User: My target is an antirestriction protein from Enterobacterales, possibly just one domain: MNHTTTPVTASPVPDRQRLNFWPKHFGKIPQWMLLEPRAFAWMDRLCEAYRGEYWNYYALSNGGAFIAPDSEDKWAVFNKLNGNSAEMSSETAGISVCLLNWSHHACRTGSSAMSEHYYRLREFALSHPESSAIMHIID

The starting antibody Fv is: VH: EVQLQQSGAELARPGASVKLSCKASGYPSPFRRIQWVKQRPGQGLEWIGAINFSNGTTRYIQNFKGKATLTADKSSSTAYMQLSSLASEDSAVYYCARAFLGLVGPPFMYWGQGTSVTVSS VL: DIVMTQSPASLSMAIGEKVTIRCITSTDIKDDLNWYQQKPGEPPKLLISEGLFLYPGVPSRFSSSGYGTDFVFTIENMLSEDVADYYCLQAYEKPKTFGGGTKLEIK

Where is the site?

Model: It spans helical target residues, including R38, R45, S103, H104, C107, R108, Y118 and Y119, and loop residues K80 to N82 and D139. Structures and binding effects here come from computation, not experiment. Numbering is sequential along each chain, and antibody residues are marked heavy or light.

User: The first variant combines heavy F53->P in CDR-H2 and heavy G102->P in CDR-H3. Neither original residue touches the target steadily. Is it a stronger binder?

Model: No, it is predicted to be equivalent, so the starting Fv remains the working design. Heavy P102 meets target Y118 and heavy P53 makes no steady contact. Gains and losses elsewhere may cancel.

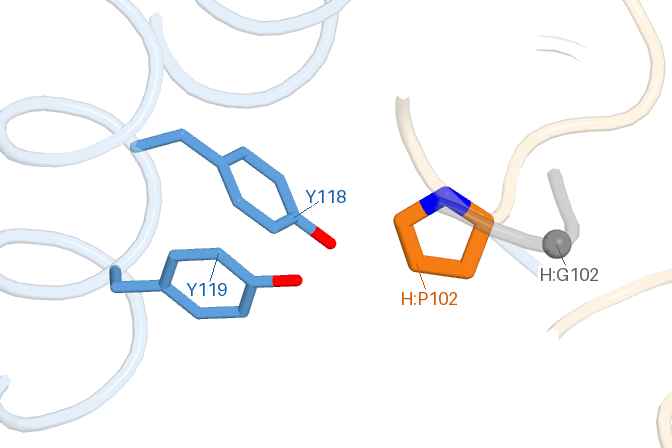
Heavy G102->P near target Y118 and Y119, with the old side chain gray, the new orange and target residues blue. The close-ups each come from a single predicted structure, whose polar contacts are dashed; the text counts only contacts that most of the models share.

User: Heavy P106 in CDR-H3 rests against target H104 and C107. What does heavy P106->L do?

Model: Neutral, by prediction. Leucine touches target S103 and H104, apparently trading one nonpolar contact for another. Proline stays.

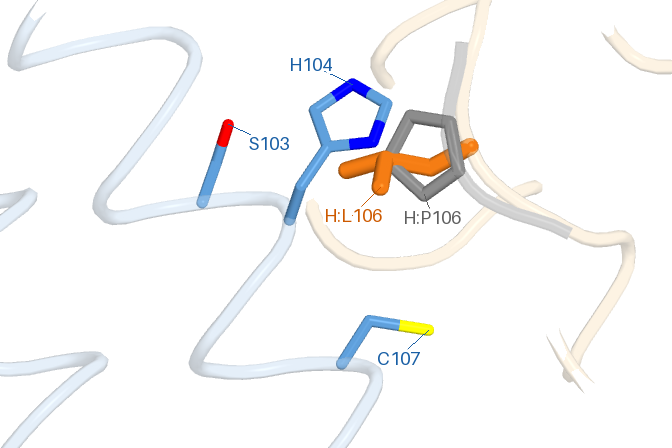
Heavy P106->L with target S103, H104 and C107.

User: Light F53 in CDR-L2 lies against target Q31, L34 and R108, and light E93 in CDR-L3 against target K80. Would light F53->M with light E93->G keep, gain or lose binding?

Model: It is expected to lose much of it. No reliable complex emerges, so neither substitution can be singled out.

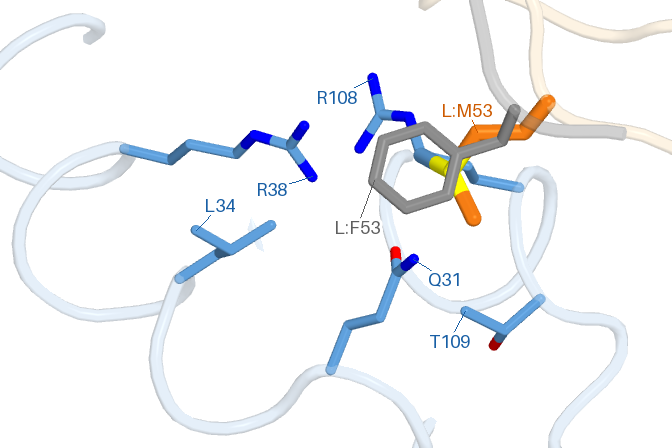
Light F53->M with target Q31, L34 and R108.

User: Evaluate heavy G102->P with light K94->Y. The glycine has no steady contact; the CDR-L3 lysine touches target L81 and N82 and hydrogen-bonds to target K80, backbone to backbone.

Model: Predicted affinity increases, and this becomes the working design. Light Y94 keeps the backbone bond and target L81 contact, heavy P102 grazes target Y119, and heavy N55 bonds to target D139. Removing a positive charge near target K80 may help, though neither substitution is isolated here.

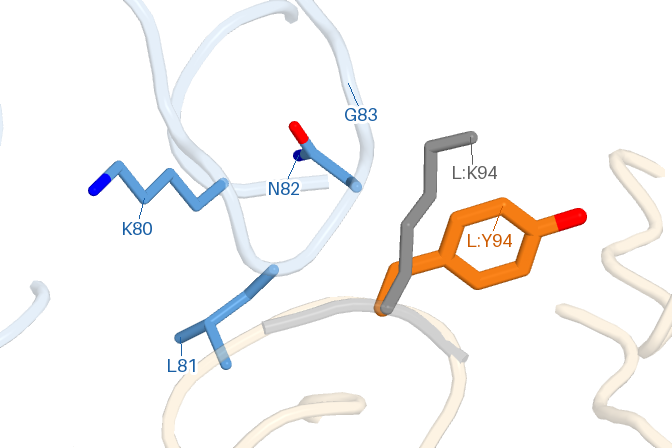
Light K94->Y with target K80, L81 and N82.

User: Light E50 in CDR-L2 hydrogen-bonds to target H104 and forms a salt bridge with target R108, which light F53 also touches. If I drop light E50->W with light F53->S from the panel, do I miss a better binder?

Model: No, drop it; predicted binding declines sharply. The complex cannot be placed confidently. Losing both the charge and the ring beside target R108 is a plausible cause.

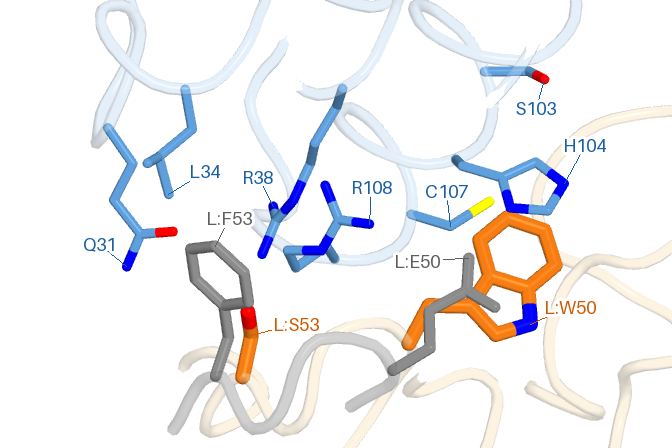
Light E50->W and F53->S with target L34, H104 and R108.

User: Light E93 sits against target K80. In what direction, if any, would light E93->R move binding?

Model: Far downward, in the prediction. Arginine only brushes target K80 and L81, and light Y94 loses its backbone bond. Repulsion from the target lysine probably contributes.

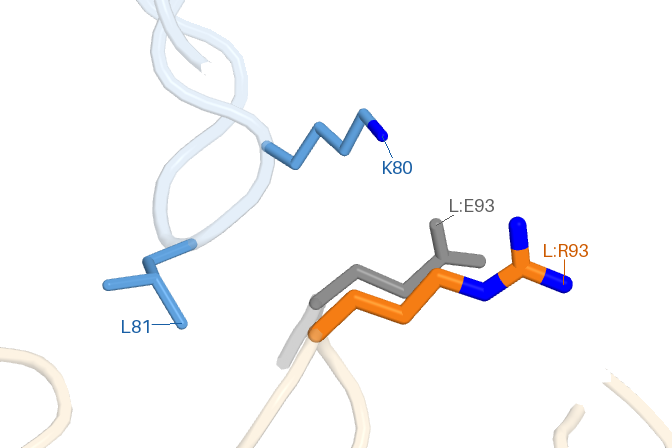
Light E93->R with target K80 and L81.

User: Heavy F100 in CDR-H3 covers target A106, C107 and G110; light F53 meets target Q31, L34 and R108. Does heavy F100->L with light F53->Y beat the working design?

Model: No, modelled binding is equivalent, and neither is kept. Leucine retains target A106 and C107, while tyrosine swaps target L34 for T109. Similar chemistry seems to preserve enough packing.

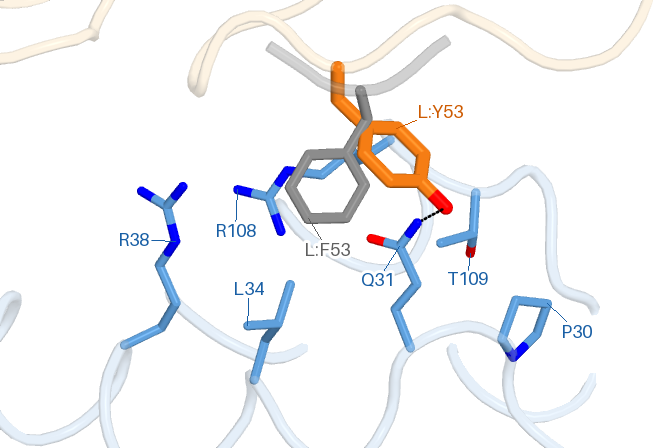
Light F53->Y with target Q31, L34, R108 and T109.

User: Heavy L103 in CDR-H3 touches target S103 and Y118. What is the effect of heavy L103->T?

Model: Neutral, as computed, so leucine stays. Threonine keeps both contacts, reaches target L100 and hydrogen-bonds to target Y118. Heavy N55 loses its bond to target D139, perhaps offsetting that.

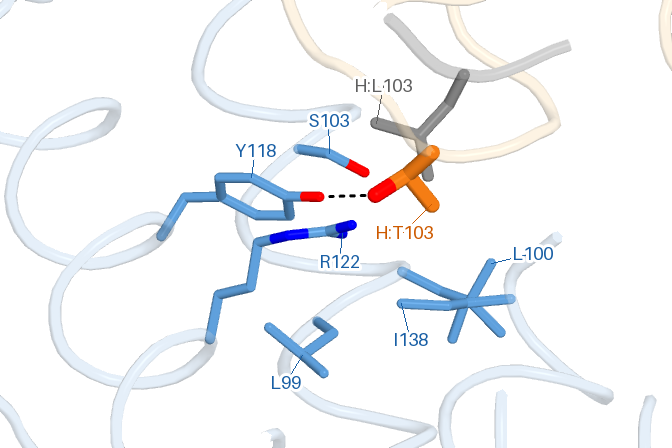
Heavy L103->T with target L100, S103 and Y118.

User: Heavy V104 in CDR-H3 contacts target L81. Should heavy V104->P keep, gain or lose binding?

Model: It is predicted to gain, and joins the working design. Proline touches both target L81 and D139, and may stiffen the loop in a suitable shape. Light Y92 gains a hydrogen bond to target K80, although heavy R32 now approaches the like-charged target R122.

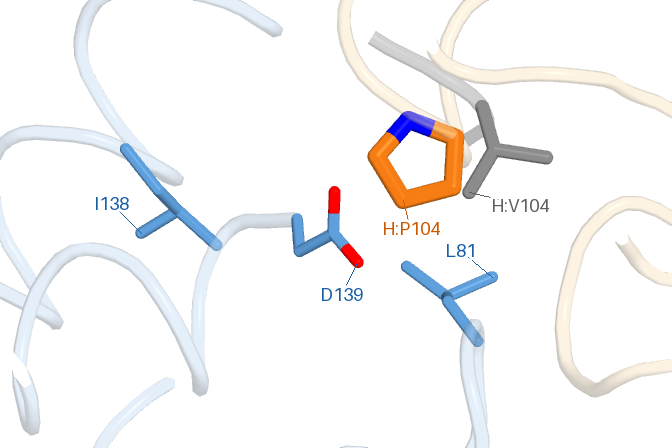
Heavy V104->P with target L81, I138 and D139.

User: Evaluate heavy S29->F with heavy P106->G. The CDR-H1 serine has no steady contact; the proline meets target H104 and C107.

Model: Predicted affinity decreases. Phenylalanine reaches target S115 and Y119, but glycine scarcely meets target H104, and heavy R33 loses its salt bridge to target D139. Lost packing or a looser CDR-H3 could be responsible, though the substitutions are not separated.

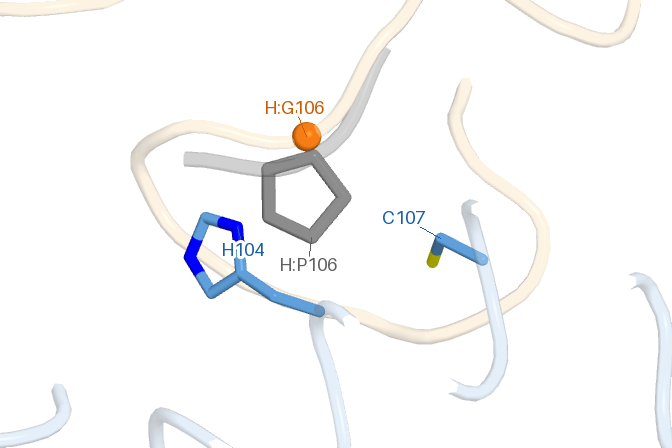
Heavy P106->G with target H104 and C107.

User: Heavy L101 in CDR-H3 nestles among target S103, C107, Y118 and Y119. Would skipping heavy L101->P mean missing a better binder?

Model: No, modelled binding falls steeply. Proline retains only target S103, and heavy F100 lets go of target A106 and C107. Leucine's reach and ordinary backbone probably support both positions.

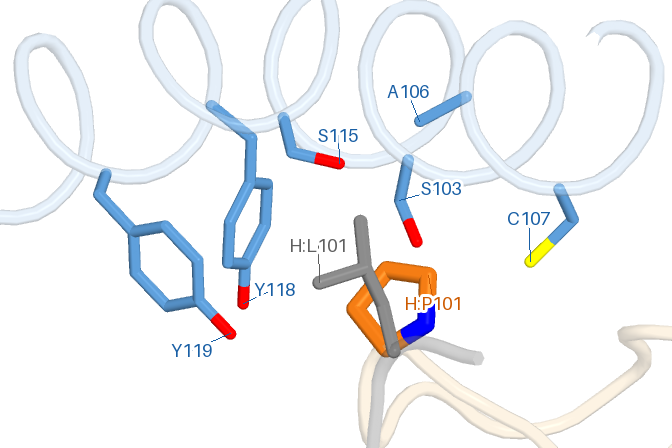
Heavy L101->P with target S103, C107, Y118 and Y119.

User: Heavy R59 in CDR-H2 hydrogen-bonds to target N82 and N84; light Y55 in CDR-L2 skims target C107 and R108. Which way does heavy R59->Y with light Y55->I move binding?

Model: It is predicted to stay put, so neither carries forward. Heavy Y59 touches target N82 and bonds to target D139, while heavy R33 loses its salt bridge there, seemingly an even exchange. Light I55 remains peripheral.

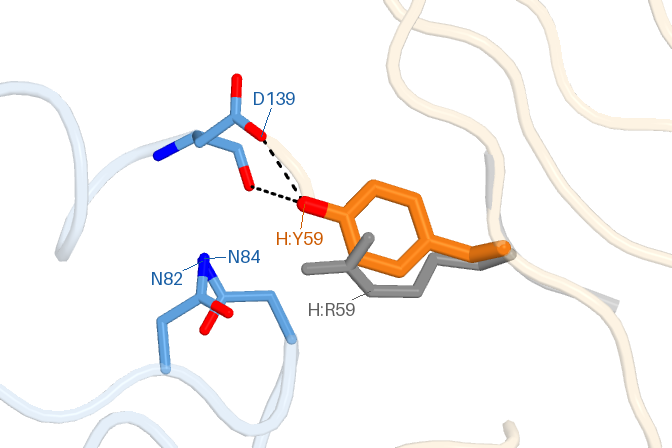
Heavy R59->Y with target N82, N84 and D139.

User: Heavy P104 touches target L81 and D139, and heavy G105 grazes target L81 and H104. Is heavy P104->Y with heavy G105->N stronger than the working design?

Model: No, it is predicted to be far weaker, without a dependable bound arrangement. Larger side chains may crowd or reshape the loop, but no contacts are available to confirm that.

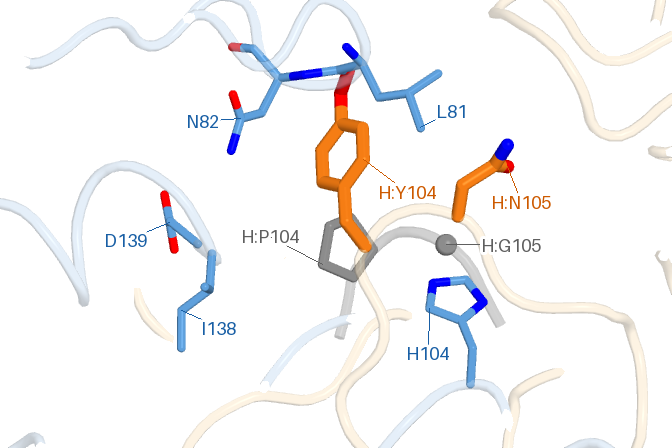
Heavy P104->Y and G105->N with target L81, H104 and D139.

User: Heavy R32 in CDR-H1 lies near target R122, and heavy L103 against target S103 and Y118. What about heavy R32->F with heavy L103->T?

Model: Positive, by prediction; both enter the working design. Threonine hydrogen-bonds to target S103. Heavy F32 makes no steady contact, but heavy S29 and F31 engage target Y119. Threonine alone was neutral in an earlier background, so relieved charge repulsion is a plausible, unisolated explanation.

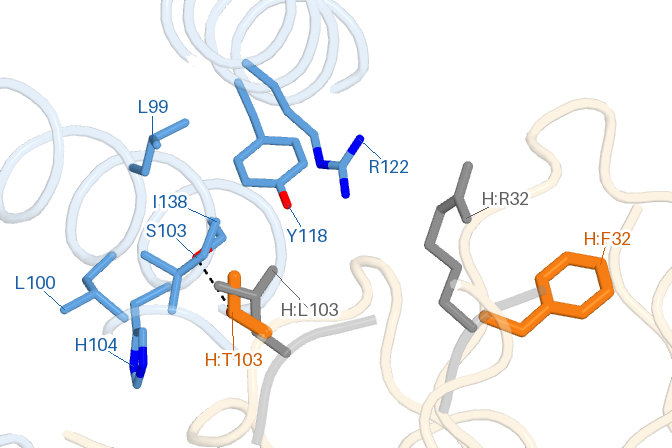
Heavy L103->T and R32->F with target S103, Y118 and R122.

User: Heavy P106 contacts target H104 and C107, and light E93 target K80. Would heavy P106->L with light E93->I keep, gain or lose binding?

Model: A large loss is expected. Both new residues retain those partners, so local contacts explain little, though heavy S29 and F31 leave target Y119. Since heavy P106->L was neutral earlier, suspicion falls on losing the negative charge near target K80.

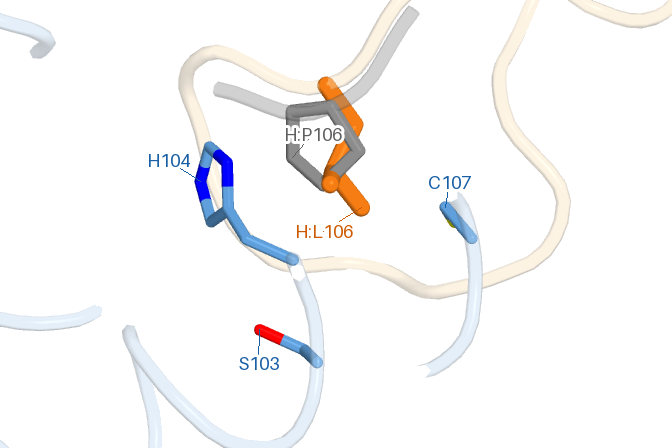
Heavy P106->L with target S103, H104 and C107.

User: Heavy P102 now leans on target Y118. Evaluate the reversal, heavy P102->G.

Model: There is no discernible effect on predicted affinity, and proline stays. Glycine loses that contact and heavy F31 leaves target Y119, yet both seem dispensable. This hints that light K94->Y drove the earlier paired gain.

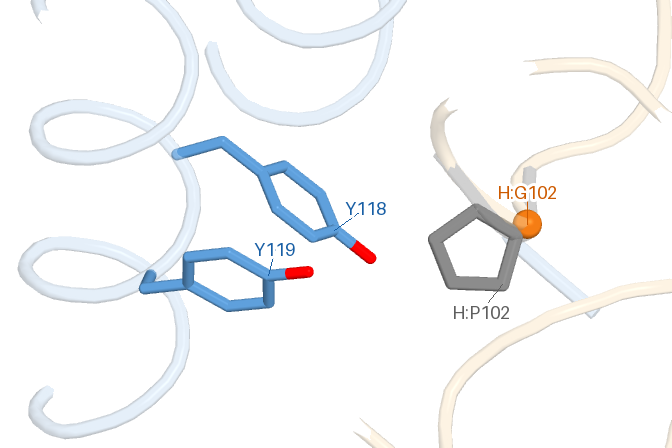
Heavy P102->G with target Y118 and Y119.

User: Which design is best overall?

Model: The one carrying heavy R32->F, G102->P, L103->T and V104->P with light K94->Y. It is predicted to bind far better than the start, with a confidently modelled interface: VH: EVQLQQSGAELARPGASVKLSCKASGYPSPFFRIQWVKQRPGQGLEWIGAINFSNGTTRYIQNFKGKATLTADKSSSTAYMQLSSLASEDSAVYYCARAFLPTPGPPFMYWGQGTSVTVSS VL: DIVMTQSPASLSMAIGEKVTIRCITSTDIKDDLNWYQQKPGEPPKLLISEGLFLYPGVPSRFSSSGYGTDFVFTIENMLSEDVADYYCLQAYEYPKTFGGGTKLEIK

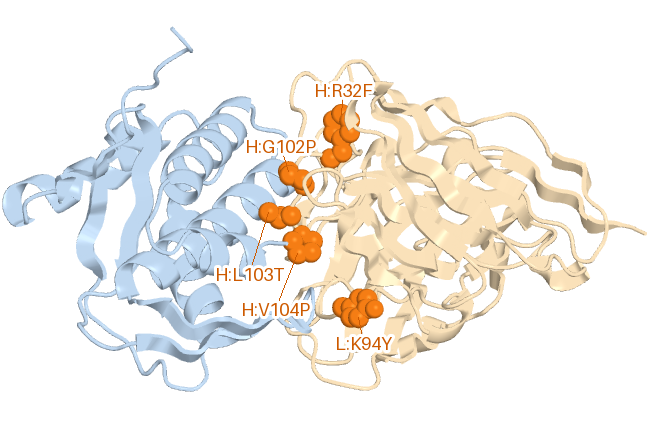
The whole final complex, target pale blue and binder pale orange, with side chains changed from the start as orange spheres.

User: What does this target want from a binder?

Model: The predictions favor nonpolar CDR-H3 packing on the target helices: leucine at heavy 101, phenylalanine or leucine at heavy 100, and proline or leucine at heavy 106. Proline suits heavy 104, beside target L81 and D139, while heavy 102 and 103 allow some latitude.

They also favor acidic residues facing the target's positive charges: light E93 by target K80, light E50 by target R108, and the untested light D31 and D32 by target R38 and R45. Aromatic rings suit light 53 and 94, and polar CDR-H2 residues supply hydrogen bonds to target D139.

Avoid proline at heavy 101 and replacing light E93. With less certainty, since these changes came in pairs, avoid positive charge at heavy 32 or light 94, glycine at heavy 106, added bulk at heavy 104 and 105, and losing the ring at light 53.